# Nanobody substitutions against a bacterial four-helix bundle

An asparagine at the end of a short loop, just where a helix begins, is the landmark of this site. The target is a four helix bundle protein from Bacteria candidate phyla, possibly one domain of it, and the binder is a 124-residue nanobody. All structures and outcomes here come from prediction, and real binding may differ.

Target sequence: MATVRQFEDLLAWKKSRELVSKVYKAFSGCKDYGFRDQIQRASVSIMSNIAEGFESGTRQEFLNYLYIAKGSAGEVRAQLYAAFDIGYLNIETFKYLNGLATECSRLVASFIKSLKTSELSGLQHKKEKSKKELEREELDQHIKRILEDSKKQPPQTS

Starting nanobody: QVQLQESGGGLEQAGDSLRLSCAASGLTFSNYAMGWFRQAPGKEREFVAYIILNLDLTYYTNSVKGRFTISRDNAKNTVYLQMNSLKPEDTAVYYCARQTRPRDSSDIESYAYWGQGTQVTVSS

Modelled complex:
Amino acid sequence: MATVRQFEDLLAWKKSRELVSKVYKAFSGCKDYGFRDQIQRASVSIMSNIAEGFESGTRQEFLNYLYIAKGSAGEVRAQLYAAFDIGYLNIETFKYLNGLATECSRLVASFIKSLKTSELSGLQHKKEKSKKELEREELDQHIKRILEDSKKQPPQTS
Amino acid sequence: QVQLQESGGGLEQAGDSLRLSCAASGLTFSNYAMGWFRQAPGKEREFVAYIILNLDLTYYTNSVKGRFTISRDNAKNTVYLQMNSLKPEDTAVYYCARQTRPRDSSDIESYAYWGQGTQVTVSS
């Protein structure tokens, strides 16, 4: 199979995983169970929608899930402001979590832009393949190109 | 009621190490900080380090970076300050404190609960 790629390789997914871990830790002792449940579920929705979009098999469906993931990042950010205002977070914790959520939104938005502007080349199969198979091949080629381009970024220095 | 008790102070030689402990009781849930402050003779109490509970976010004043480490043990409700490479300038009464306002965690004004302090003296 040509799929040596996995959603675990996506920067947006990795950052969302980090955000989920920190949100759960930050609220682990919070006894406002309704608030805690809401922000924790919103954070998981980011990483879940990125993964589900990746597995959907078409570029357009992936984009649709990525927009949902971006919306969930916005939901987490709004809830972090509420958490700060009602005293569940001090300013440093708020800035830390808000920074992670903002980076999730930025990485999802950047990936959306890359999917929209990339062209697939070399895909010339006709009616012998199903439409779904061709769409999956197109998506795989786009993701592969994006991942190869991201490998040209400088190493992290800190 | 929040109660804080420092221990571990003493007389040390320059270059030695010392670990301070702060036993805390009465803490309620909060992502607020526990801090260490110090007051040298004739000087104002100054920030040394903080740790923000749950996420273990730490911060140090410049003069102690790389020499001091703040840490905690949730099972014992205890915060530690490991002080390595001690200098005579570190001589002070060291105070443990609990943040109660959501301001800057290095700002003394954001802390309302204080221990009684423990003396650290470093001779040349």

Numbering is sequential along each chain, with no antibody scheme applied. The landmark is target N90, which the binder's CDR1 and CDR3 both reach, while CDR2 lies across helical target residues including A26, E92 and Y96. Each trial alters the template, meaning the best design so far, and is compared with it.

## Trial 1: N31S/I52F

With N31->S/I52->F, the modelled interface deteriorates sharply. In the template, CDR1's N31 hydrogen-bonds to the backbone of target A26 and Y88, and CDR2's I52 rests against target E92. The variant has no reliable pose. Serine may be too short for those bonds, or phenylalanine too bulky beside E92.

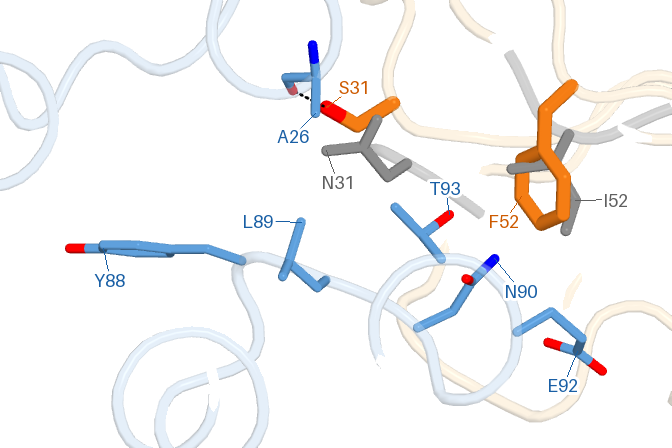
N31->S/I52->F near target A26, Y88 and E92, with old side chains gray, new ones orange and target residues blue. Each close-up shows one of several predicted models, with close polar atoms joined by dashes; the text follows the consensus of the predictions, so the two can differ.

## Trial 2: F29K/L57T

F29->K/L57->T ranks far worse. Binder F29, in CDR1, covers target G29 and C30, while CDR2's L57 leans on target Y96. The model cannot place the variant with confidence, perhaps because both nonpolar contacts are handed to more polar side chains.

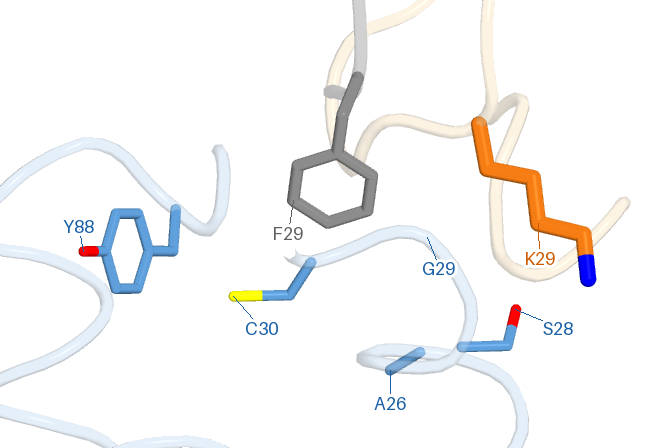
F29->K near target G29, C30 and Y88, with the variant laid onto the template's pose.

## Trial 3: I52L/N54K

The CDR2 pair I52->L/N54->K is predicted to boost binding. L52 touches target E92 as isoleucine did. Binder N54 bonded to the backbone of target A26, whereas K54 lies along A26 and L89 and bonds to the backbone of Y88. Lysine suits such a spot in principle, with a greasy stem and an amine that can reach a backbone carbonyl.

Binder N31 gives up its contact with target A26 and its bond to Y88, but binder F29, Y32 and L55 gain contacts with target Y88, G87 and T93, respectively. The lysine is the more visible change, though its share is not isolated. This variant becomes the template.

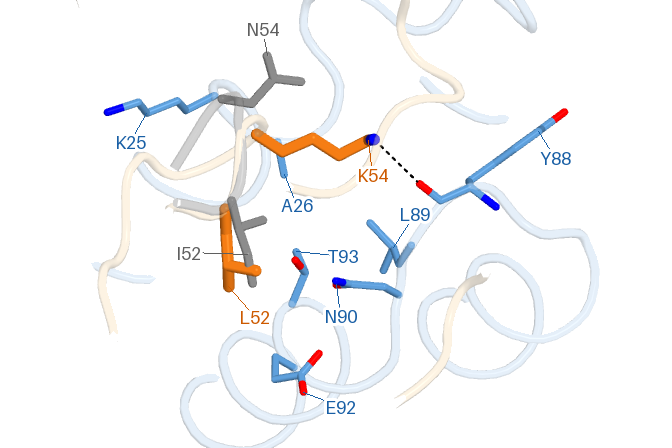
I52->L/N54->K with target A26, Y88, L89 and E92.

## Trial 4: L55I/S105W

L55->I/S105->W scores far below the template. CDR2's L55 nestles among target K22, K25, A26, T93, Y96 and L97, and CDR3's S105 hydrogen-bonds to target N90 and E92. No dependable pose emerges. Isoleucine branches closer to the backbone and may fit poorly, while tryptophan replaces a small hydroxyl with a large ring system.

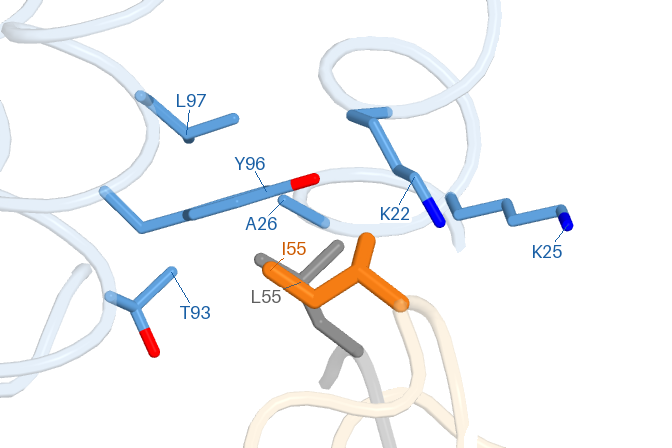
L55->I among target K22, K25, A26, T93, Y96 and L97.

## Trial 5: F29Y/D56P

The modelled interaction gets weaker with F29->Y/D56->P. Binder Y29 keeps the ring's contacts with target G29, C30 and Y88 and adds a bond to the A26 backbone, but no longer touches F27. In CDR2, D56 formed a salt bridge with target K25, which proline only grazes. Binder K54 also slips off target L89. These losses plausibly outweigh the new bond, so tyrosine itself may not be at fault.

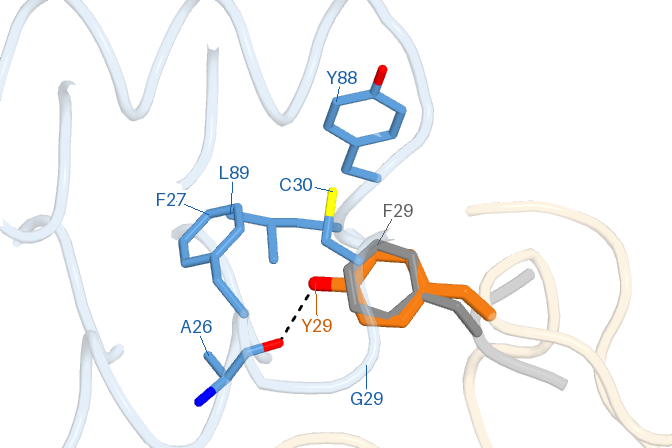
F29->Y beside target A26, F27, G29, C30 and Y88.

## Trial 6: L55T/D56F

L55->T/D56->F is predicted to diminish binding greatly. Threonine offers less nonpolar surface to the target patch around A26 and Y96, and phenylalanine cannot make binder D56's salt bridge with target K25. Either could explain why the pose becomes uncertain.

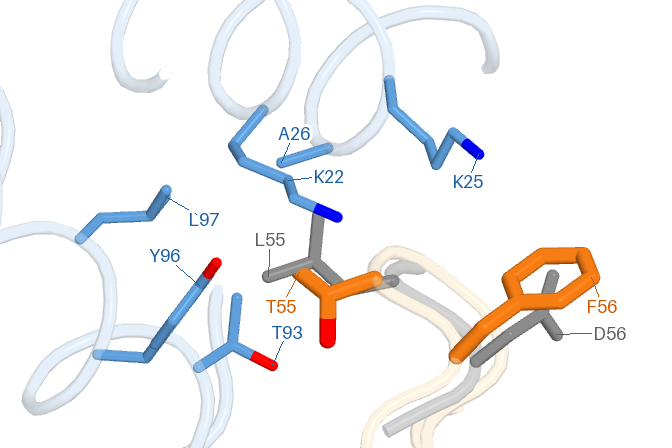
L55->T/D56->F near target K25, A26, Y96 and L97.

## Trial 7: F29L/L52F

For F29->L/L52->F, the ranking is much worse. Binder position 29 loses the flat ring that spans target F27, G29, C30 and Y88, while position 52 gains a ring beside target E92. Both remain hydrophobic, so shape is the likelier problem, but there is no trustworthy pose to check.

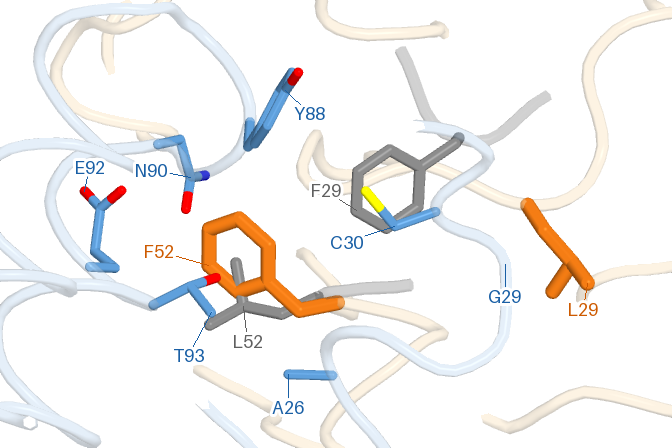
F29->L/L52->F near target G29, C30, Y88 and E92, with the variant overlaid on the template's pose.

## Trial 8: F29W/P102Q

The modelled interface improves with F29->W/P102->Q. Binder W29 retains the contacts with target F27, G29, C30 and Y88 and adds a hydrogen bond to the A26 backbone, as its ring NH allows. In CDR3, P102 touched target N90 and made a backbone-to-backbone bond with I91. Q102 instead bonds to the backbone of target F84 and L89 and lies against F84 and N90.

Both new side chains bring hydrogen-bond donors to the target's main chain, so either or both may account for the gain. The pair is carried forward in the new template.

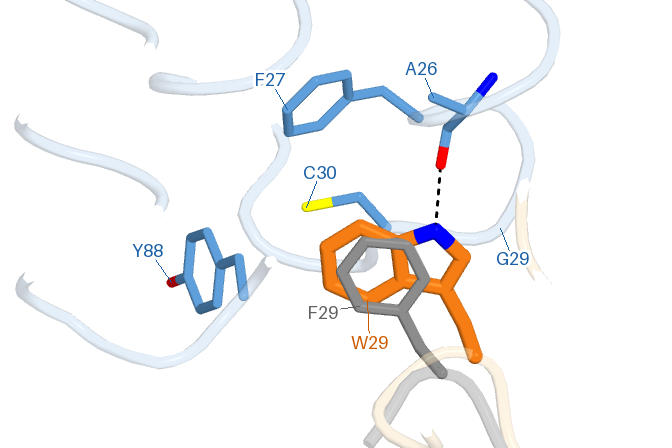
F29->W against target A26, F27, G29, C30 and Y88.

## Trial 9: D104L/S105D

D104->L/S105->D, both in CDR3, falls far below the template in score. Binder D104 sits near the like charge of target E92, so removing it looks helpful. However, aspartate at 105 puts a negative charge where serine bonded to that same glutamate. Repulsion is a reasonable guess, since the variant finds no convincing pose.

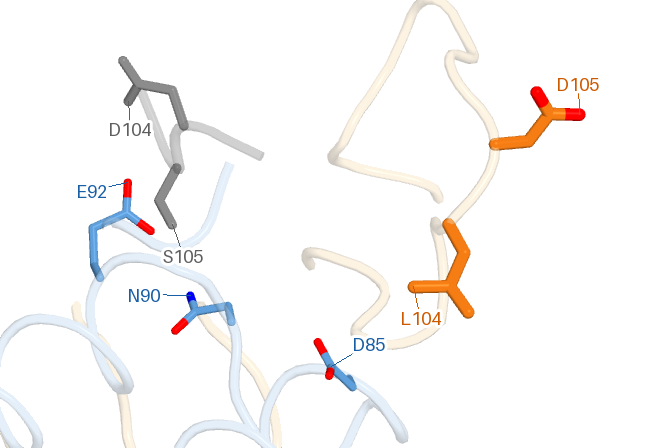
D104->L/S105->D near target D85, N90 and E92, with the variant set on the template's pose.

## Trial 10: W29F/K54R

W29->F/K54->R makes the modelled interaction much weaker. Binder F29 touches only target G29 and C30, losing F27, Y88 and the bond to A26. Binder R54 still lies against target A26, but bonds to S28 and abandons Y88 and L89. Binder L55 loses target K25, T93 and L97, while binder Y50 gains a contact with E92.

Phenylalanine served in earlier templates, which casts suspicion on arginine. Its broader head may not fit where lysine's amine does, despite the shared charge.

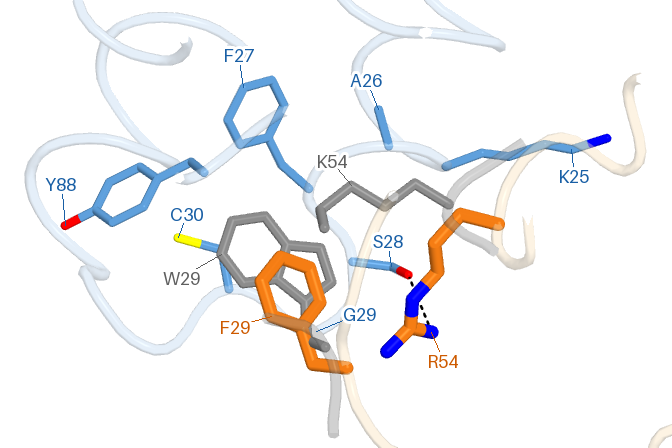
W29->F/K54->R with target A26, F27, S28, G29, C30 and Y88.

## Trial 11: Y32G/L57I

Predicted binding is greatly diminished by Y32->G/L57->I. CDR1's Y32 lies along target G87, L89 and N90 and bonds to the G87 backbone. Glycine removes that whole side chain, while isoleucine reshapes the contact with target Y96. The lost ring seems the larger disruption, but the pose is too uncertain to confirm it.

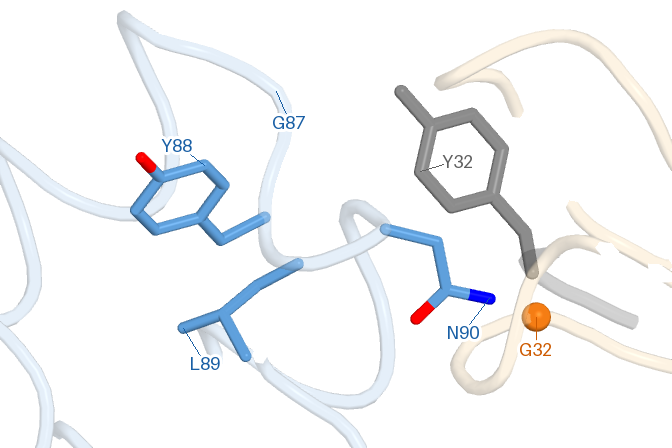
Y32->G beside target G87, Y88, L89 and N90.

## Trial 12: L55S/D56Q

L55->S/D56->Q ranks well below the template. Serine would leave much of the leucine's space between target A26 and Y96 empty. Glutamine can hydrogen-bond, but has no charge to pair with target K25. The model settles on no clear placement.

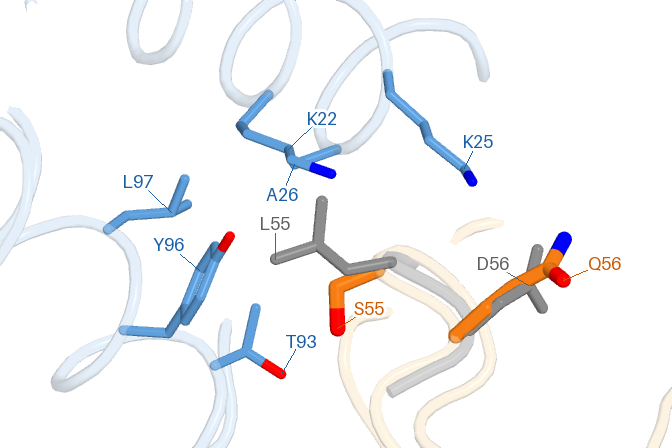
L55->S/D56->Q near target K25, A26, Y96 and L97, with the variant superposed on the template's pose.

## Trial 13: L52F/D104Q

The modelled interface deteriorates markedly under L52->F/D104->Q, and no credible pose remains. Glutamine removes the like charge near target E92, while phenylalanine enlarges the binder side chain resting on it. Phenylalanine at 52 has now fared badly with different partners, which suggests limited room without proving it.

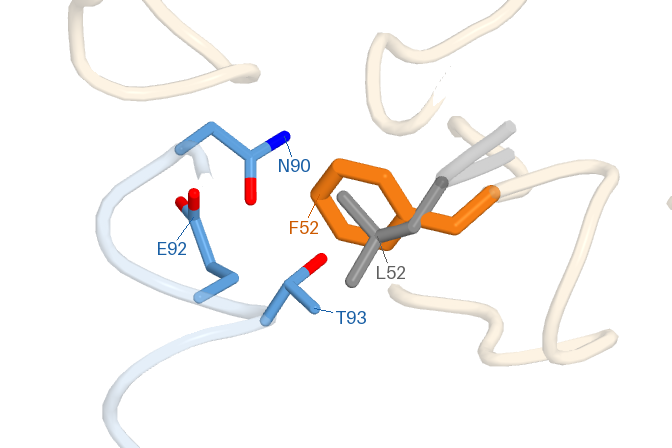
L52->F next to target N90, E92 and T93.

## Trial 14: L52G/L55R

L52->G/L55->R scores much lower than the template. Glycine leaves no side chain to meet target E92. Arginine brings a positive charge into a largely nonpolar patch edged by target K22 and K25. A gap and charge repulsion are both plausible, though the model gives no firm pose.

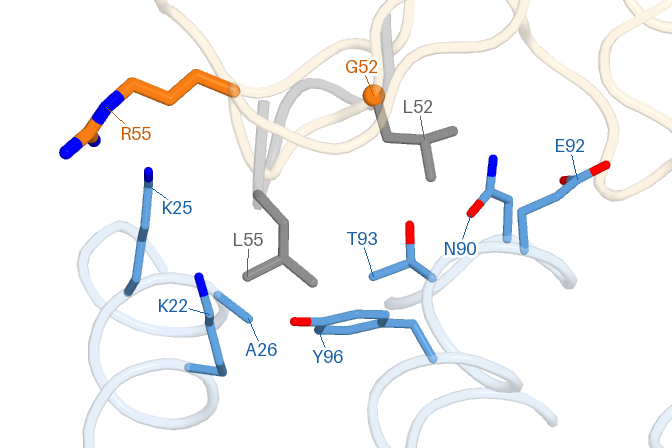
L52->G/L55->R near target K22, K25, E92 and Y96, with the variant placed on the template's pose.

## Trial 15: L55F/D104Y

With L55->F/D104->Y, the modelled interaction gets far weaker and the placement unreliable. Phenylalanine keeps binder position 55 hydrophobic, but may be too wide for the space by target A26 and L97. Tyrosine removes a charge near target E92 while adding bulk of its own.

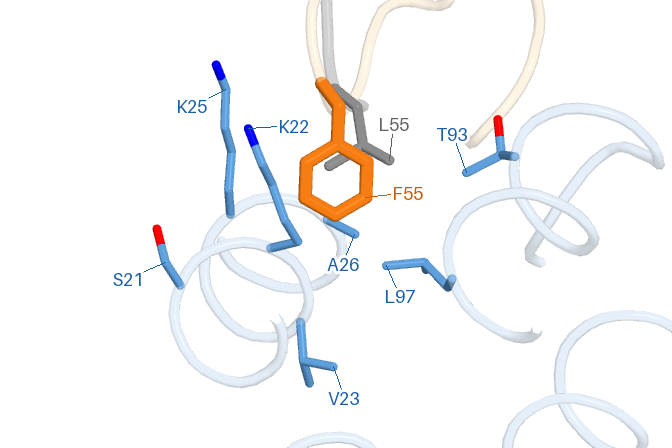
L55->F near target K22, K25, A26, T93 and L97, with the variant laid over the template's pose.

## Trial 16: W29L/Q99Y

W29->L/Q99->Y is predicted to diminish binding severely. Leucine has neither tryptophan's broad face nor its donor for the backbone of target A26. CDR3's Q99 hydrogen-bonds to target N90, and a rigid tyrosine is unlikely to reproduce that geometry. Without a dependable pose, both remain suspects.

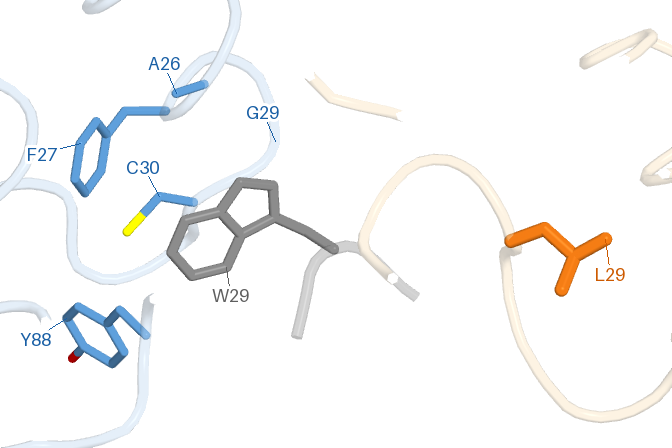
W29->L near target A26, F27, G29, C30 and Y88, with the variant overlaid on the template's pose.

## Trial 17: D56Y/S105Y

The ranking is far worse for D56->Y/S105->Y, whose pose is unresolved. Binder position 56 loses the charge that pairs with target K25. At 105, tyrosine keeps a hydroxyl but holds it much farther out than serine does, probably overshooting target N90 and E92.

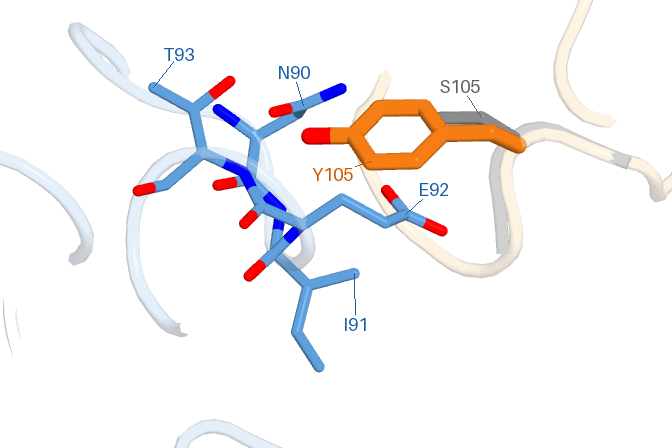
S105->Y beside target N90, I91, E92 and T93, with the variant set on the template's pose.

## Trial 18: L52I/K54N

L52->I/K54->N, which restores the starting CDR2, scores far below the template. Binder I52 still touches target E92. Binder N54 bonds to the A26 backbone again, giving up lysine's contacts with target A26 and L89 and its bond to Y88. Binder N31 regains bonds to target Y88 and N90, evidently without compensating. The L52/K54 pair therefore appears to matter alongside W29 and Q102 as well.

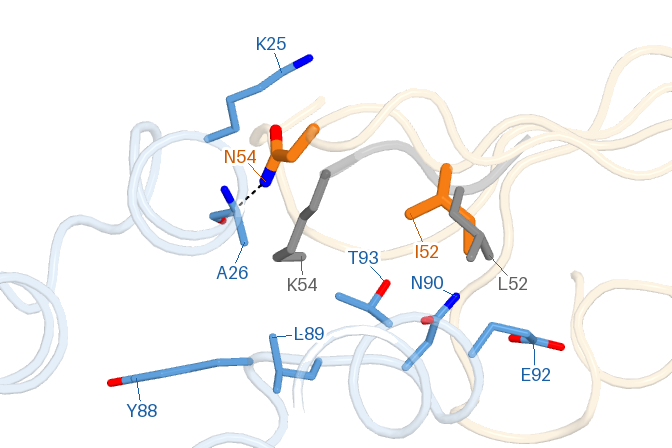
L52->I/K54->N with target A26, Y88, L89 and E92.

## The final design

The best design is the template from trial 8, carrying F29->W/I52->L/N54->K/P102->Q. It ranks better than the start, and its interface is predicted with confidence.

Final nanobody: QVQLQESGGGLEQAGDSLRLSCAASGLTWSNYAMGWFRQAPGKEREFVAYILLKLDLTYYTNSVKGRFTISRDNAKNTVYLQMNSLKPEDTAVYYCARQTRQRDSSDIESYAYWGQGTQVTVSS

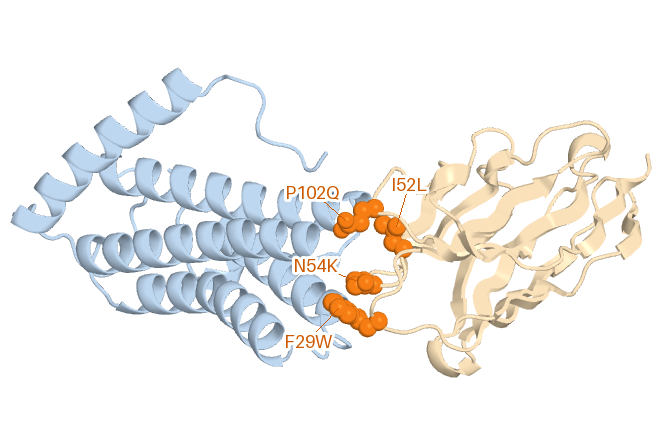
The whole final complex, with the target pale blue, the binder pale orange and side chains that differ from the start as orange spheres.

## What this target wants

The predictions favor side chains that combine close contact with a hydrogen bond to the target's backbone. In the binder, that means tryptophan at 29 for target A26 and the surface around G29, tyrosine at 32 for G87, lysine at 54 for Y88, and glutamine at 102 for F84 and L89.

On the helices, they favor leucine at binder positions 52, 55 and 57, with L55 reaching most widely, and aspartate at 56 opposite target K25. Around target N90 and E92, they favor binder Q99 and a small hydroxyl at 105. Binder D104 remains near a like charge, but every variant replacing it ranks far worse and carries a second substitution, so its value is unsettled.

The predictions argue against replacing L55, removing the charge at 56 or the rings at 29 and 32, and introducing phenylalanine at 52, arginine at 54, or bulk or negative charge at 105. Because every trial pairs two substitutions, these preferences are inferences from combinations, and none is established for a single residue alone.